Binder variants against the quinol monooxygenase YgiN

The site on YgiN, a quinol monooxygenase from Actinomycetes, posed a mixed chemical problem. A strand edge offered backbone hydrogen bonds, aromatic and aliphatic side chains lay beside it, and charged residues bordered both. A binder had to cover the greasy surface while accommodating the polar groups around it. All structures here were computed, and every effect on binding was a judgment drawn from a prediction model's assessment of the interface, not a measurement.

Target sequence: MRPVTVVLLLRARPGSEDRLRTALEGMIEPSLDEPGCLAYQPYVDPNRPDRMAVYEEWRDEEALREHWRTPYFRHVAAVLPGILAEPMVLRRLVPADEGG

Starting minibinder, 93 residues: SMTIEEQLLELAKDSYELLQKIFKDVKKNGGKIAEENKKKLLEIIKKFPDLGEPEIIYDGEDKLRLIFNTKEGKKELELLSYPGAIFAEVIPN

The two are predicted to dock like this:
Amino acid sequence: MRPVTVVLLLRARPGSEDRLRTALEGMIEPSLDEPGCLAYQPYVDPNRPDRMAVYEEWRDEEALREHWRTPYFRHVAAVLPGILAEPMVLRRLVPADEGG
Amino acid sequence: SMTIEEQLLELAKDSYELLQKIFKDVKKNGGKIAEENKKKLLEIIKKFPDLGEPEIIYDGEDKLRLIFNTKEGKKELELLSYPGAIFAEVIPN
């Protein structure tokens, strides 16, 4: 079992910034209720309000894949094409003392 | 100048609407991209001088792997479709 740390980077279309923030904020409570979720926090770039990041920690890779199968995730994924200007970027991170 | 990683992510951005069509084709046509859309993707890739032509791997109906042989070695852009959403991940060396 190996913990998974990811950052998801998102960019809203012009005029859809509040829709993106609302969609991601709505994911917080359901995600934290998942047994495999260790952290789930959206962030807004205050200098670039169309850009958001989501910091996520999952117990293992299977927990992350289970997250993607939930009905609430699938609902958000279905509305994102009308909100996002580009693909979401997923970055997998390792602790700095282990990454080198 | 743009790093290889920056070029891969910009490629994903420039291809966003085309990728939506590509994944719809793959699902509709049993795992095959229409040749017209494949050619359009390759034309977008040509805009990025350090990437070259990729090997295109269809990994089921939901994942497309683009593997480039660059001066920095093999680099992979992984594109994953959950219906309605596209994730892009640059796979580290």
């Amino acid at each position: 079992m190996r913990p998974v740390t990811v950052v998801l980077l998102l960019r809203a279309r012009p005029g859809s910034e509040d829709r993106l923030r609302t969609a991601l904020e709505g994911m917080i409570e359901p995600s934290l209720d998942e047994p495999g979720c260790l952290a789930y926090q959206p962030y807004v770039d205050p200098n670039r309000p169309d850009r958001m990041a989501v910091y996520e920690e999952w117990r293992d890779e299977e927990a992350l894949r289970e997250h993607w199968r939930t009905p609430y995730f699938r609902h958000v994924a279905a509305v994102l094409p009308g909100i996002l200007a580009e693909p979401m970027v997923l970055r997998r991170l390792v602790p700095a003392d282990e990454g080198g | 100048s743009m790093t290889i990683e920056e070029q891969l992510l910009e490629l994903a951005k420039d291809s966003y609407e085309l990728l939506q069509k590509i994944f719809k084709d793959v699902k509709k046509n049993g795992g095959k991209i229409a040749e017209e859309n494949k050619k359009k993707l390759l034309e977008i890739i040509k805009k990025f001088p350090d990437l070259g032509e990729p090997e295109i791997i269809y990994d089921g109906e939901d994942k497309l792997r683009l593997i480039f042989n660059t001066k920095e070695g093999k680099k992979e852009l992984e594109l994953l479709s959950y219906p309605g959403a596209i994730f892009a991940e640059v796979i580290p060396n």

In the starting model, the binder's fourth strand paired with the target's strand edge, with backbone hydrogen bonds from binder I86 and A88 to target M88 and L90. The binder's first helix lay against the same stretch, while its third strand reached target W68 and F73. This design served as the first lead.

Step 1 was Y16H, in the first helix, where the tyrosine rested against target loop residues A85, E86 and P87. The mutation was predicted to weaken binding greatly and was dropped. Histidine still met E86 and P87 but lost A85, suggesting that the smaller, more polar ring covered this loop less well.

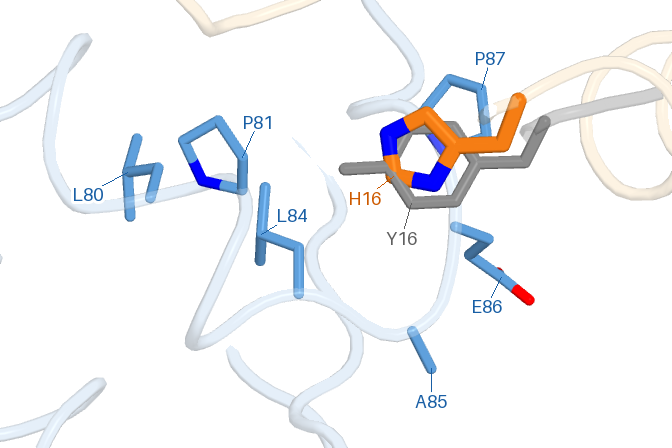
Y16H beside target L80, P81 and L84 through P87, with the old side chain in gray, the new one in orange and target residues in blue. Here and below, any dashes link polar atoms that lie close in one sampled model; the discussion ignores those that don't recur across predictions.

In step 2, E89L replaced a fourth-strand glutamate that lay against target L90 and formed a salt bridge with R92. The variant was expected to be a much weaker binder than the current lead. It adopted a different pose, with the leucine on target Q41 and Y43. The lost charge pair had probably helped hold the strand in place.

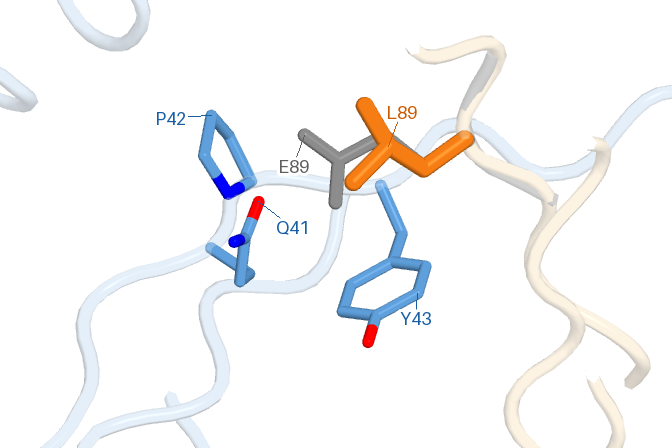
E89L near target Q41, P42 and Y43, with the old binder superimposed on the new pose.

Step 3, F48H, changed a loop residue that had no consistent contact with the target. It was predicted to be harmless but offered no gain, so the phenylalanine stayed. Histidine also found no steady partner, as suited a position away from the interface.

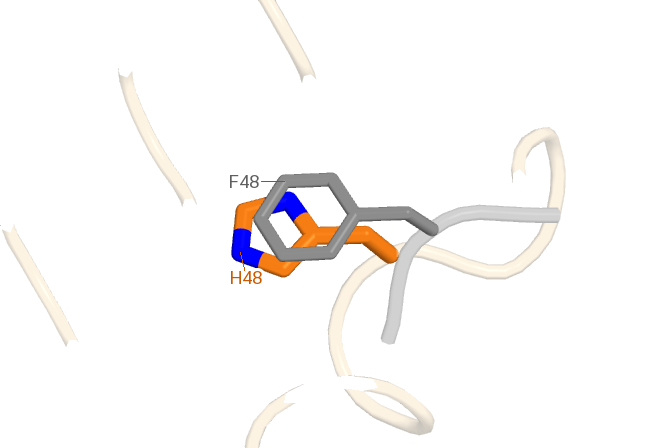
F48H, with no target residue near enough to be drawn.

Step 4 introduced Y82I in the third strand, where the tyrosine touched target W68 and F73. By the model, this variant was more likely to bind, and it became the current lead. Isoleucine kept both contacts, and binder L80 and F87 now reached W68 too. The smaller side chain may have let its neighbors settle around the tryptophan in this background.

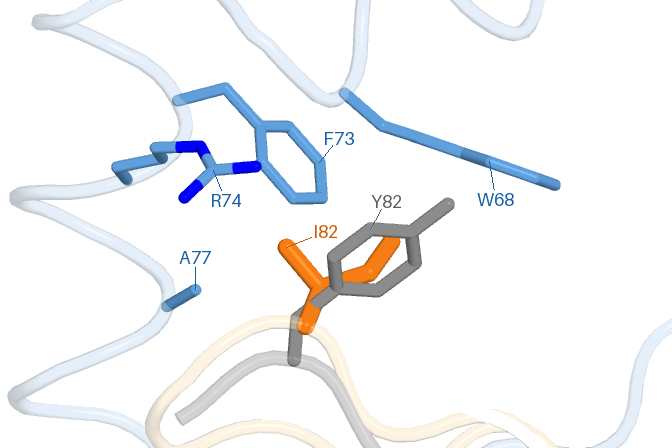
Y82I with target W68, F73, R74 and A77.

Y58M, in step 5, altered a first-strand residue with no lasting target contact. The mutation was predicted to be helpful and joined Y82I in the current lead. Methionine made no steady contact either, so the contacts did not explain the gain.

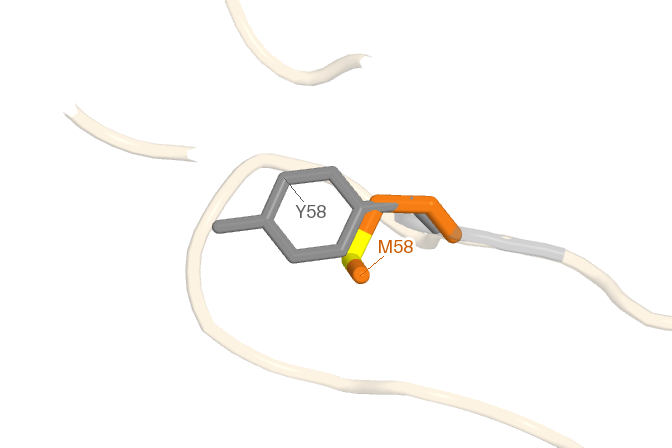
Y58M, with no target residue within drawing range.

Step 6 was I86V, at a fourth-strand residue that leaned on target P87 and shared a backbone hydrogen bond with M88. A weaker binder was expected, and isoleucine was retained. Valine preserved both interactions, although being one carbon smaller it may have fitted the proline less snugly.

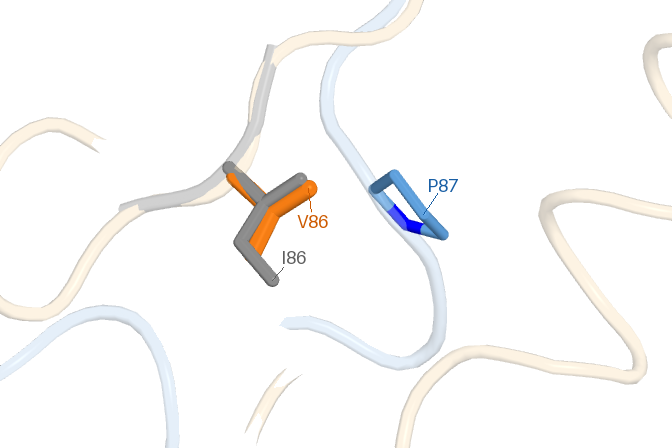
I86V next to target P87.

In step 7, A12W changed a first-helix alanine that only grazed target P87. This was predicted to be very harmful and was set aside. The model could no longer place the binder with confidence. Most likely an indole was too large for the space between the helix and the target.

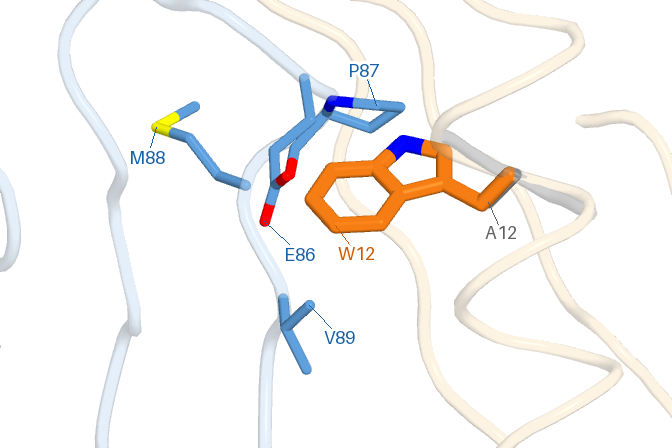
A12W overlaid on the earlier design's pose, with target E86, P87, M88 and V89.

Step 8, E89I, returned to the glutamate that touched target L90 and paired with R92. The model made this variant far less likely to bind than the current lead. Isoleucine ended up against target Y43, away from both former partners. Two differently shaped hydrophobic residues had now fared alike, pointing to the missing carboxylate as the cause.

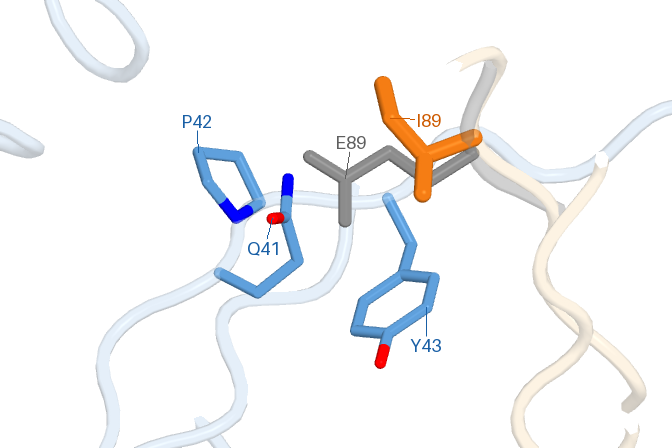
E89I near target Q41, P42 and Y43, with the old binder aligned to the new pose.

Step 9 made L80M in the binder's third strand, where leucine lay against target W68. Predicted binding was essentially unchanged, and the mutation was not kept. Methionine touched the same tryptophan, apparently supplying an equivalent nonpolar surface.

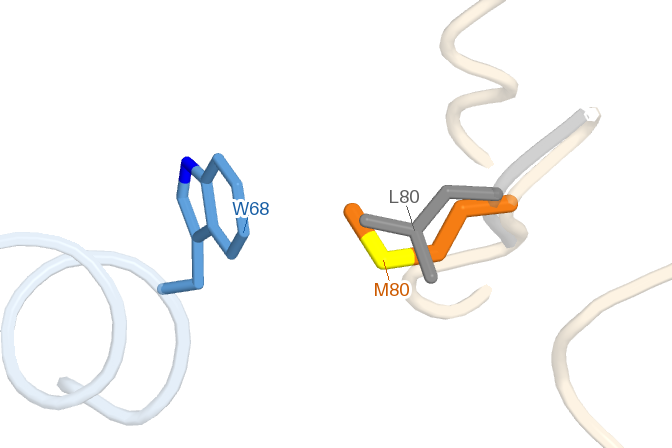
Binder L80M beside target W68.

Step 10 exchanged the same leucine, still on target W68, through L80W. This was predicted to be harmless, with no advantage over the current lead. The new ring reached target L90 as well as W68. The position seemed tolerant of hydrophobic size, and an added contact did not by itself improve the design.

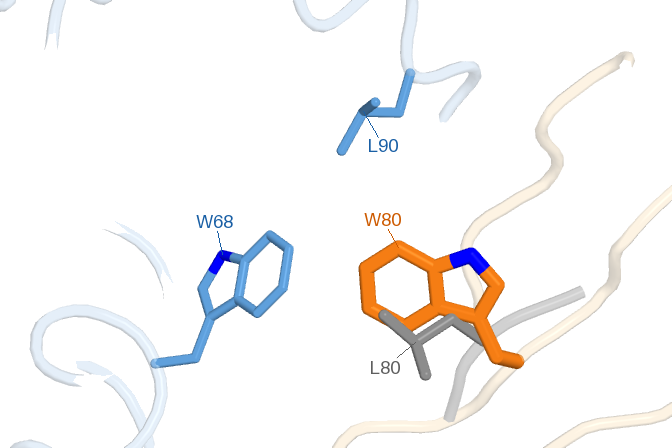
Binder L80W with target W68 and L90.

Step 11 was G84L, in the loop before the fourth strand, where glycine lightly brushed target A77, A78 and P81. The mutation was predicted to weaken binding sharply and was discarded. Leucine made only glancing contact with A77 and P81, which explained little. Its branched side chain may have been awkward in this loop, next to binder P83.

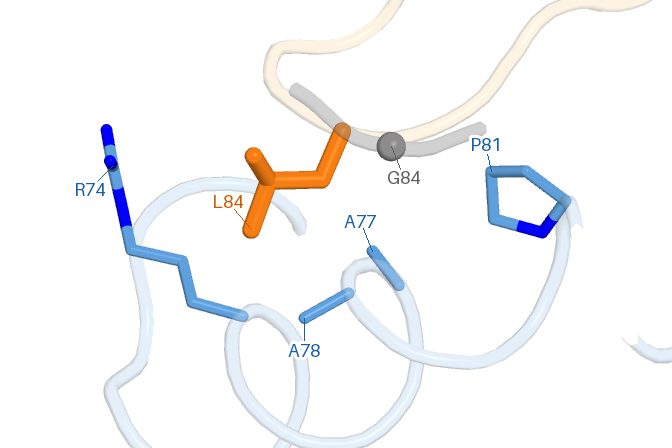
G84L facing target R74, A77, A78 and P81.

In step 12, Y16I replaced the helix tyrosine that covered target A85, E86 and P87. The variant was expected to be a far weaker binder, so tyrosine remained. No reliable pose emerged. Together with the histidine result, this suggested that the target loop needed a broad aromatic face, which neither replacement matched.

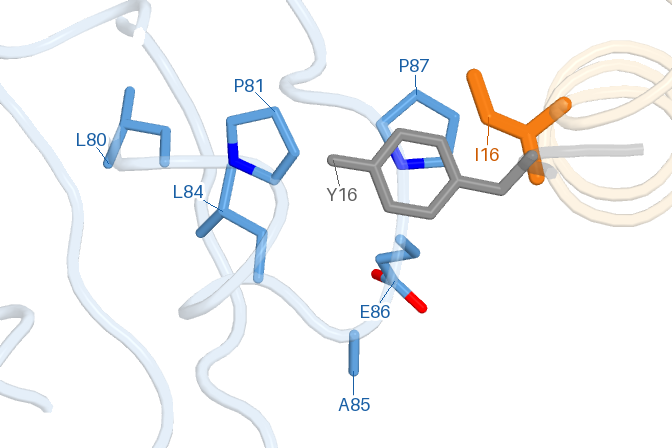
Y16I with target L80, P81 and L84 through P87.

Step 13, P83E, changed a loop proline that just skimmed target R74, A77 and A78. It was predicted to strengthen binding and was added to the current lead. Glutamate settled against all three residues. Elsewhere, binder K13 gained a salt bridge with target E86 and binder A85 reached target L80, while binder F87 lost target W68. A more adaptable loop may have seated the binder better. The nearby arginine could also favor an acid, although no salt bridge to R74 appeared.

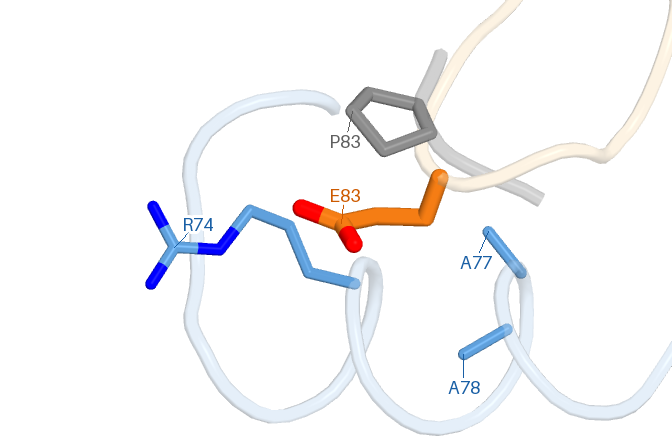
P83E alongside target R74, A77 and A78.

F87L, in step 14, altered the fourth-strand phenylalanine lying among target L8, F73, M88 and L90. The variant was expected to bind about as well as the current lead and was not adopted. Leucine kept M88 and L90 and traded L8 and F73 for W68, while binder I82 gained target A77. This repacking plausibly offset the loss of the ring.

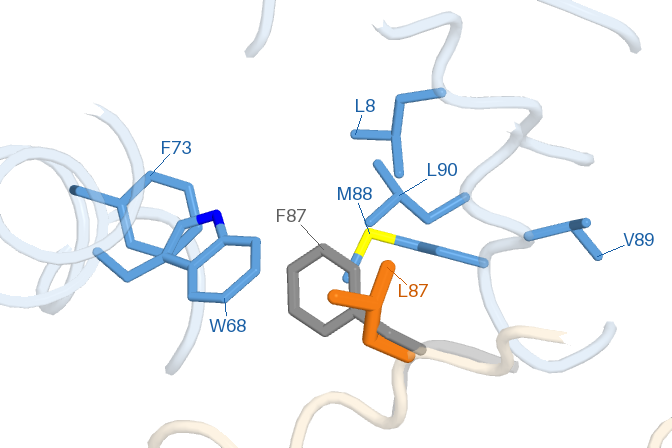
F87L among target L8, W68, F73, M88, V89 and L90.

Step 15, I82Y, restored the starting residue where isoleucine touched target W68 and F73. The reversal was predicted to be neutral, and isoleucine stayed. Tyrosine kept both contacts, added target R74 and hydrogen bonded to the W68 backbone. Binder F87 exchanged target F73 for W68, and binder A85 lost target L80. Isoleucine's earlier advantage therefore seemed to depend on the background, which now included Y58M and the adjacent P83E.

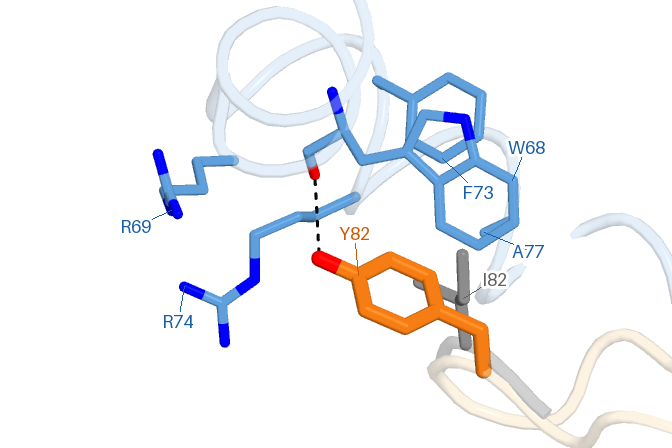
I82Y with target W68, R69, F73, R74 and A77.

Step 16 was G84M, at the loop glycine that by now only grazed target P81. By the model, binding was about as likely as before, and the current lead stood. Methionine also made scant contact with P81, while binder I82 gained target R74. The contrast with leucine could reflect the unbranched side chain or the absence of the neighboring proline, and these variants did not separate the two.

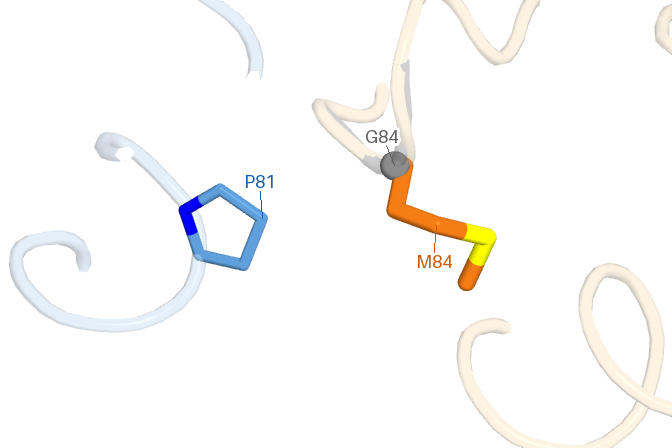
G84M near target P81.

The best design overall carried Y58M/Y82I/P83E and was expected to be a much stronger binder than the start, with a confidently modelled interface.

Final sequence: SMTIEEQLLELAKDSYELLQKIFKDVKKNGGKIAEENKKKLLEIIKKFPDLGEPEIIMDGEDKLRLIFNTKEGKKELELLSIEGAIFAEVIPN

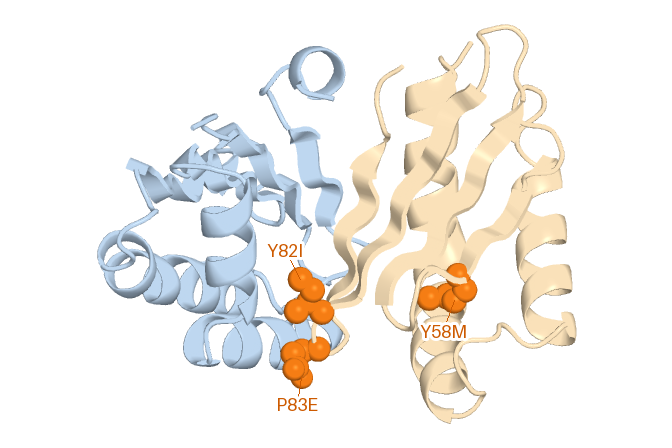
The whole final complex, with the target in pale blue, the binder in pale orange and the side chains of Y58M/Y82I/P83E as orange spheres.

Taken together, the predictions favored a binder strand paired with target M88 and L90, with isoleucine at binder position 86 against target P87 and glutamate at 89 opposite target R92. On the first helix they favored tyrosine at 16 over the target loop and a small residue at 12. Binder E5, L9 and K13 contacted target R91, V89 and E86, respectively, but were never varied.

The patch around target W68 and F73 accepted several hydrophobic or aromatic side chains at binder positions 80, 82 and 87. Glutamate was preferred to proline at 83, facing the target helix, and methionine to tyrosine at 58 for no evident reason. Glycine was a safe choice at 84, where methionine was tolerated beside E83 but leucine was disfavored beside P83. Above all, the predictions argued against bulk at 12, a smaller side chain at 16, and a hydrophobic residue in place of the acid at 89.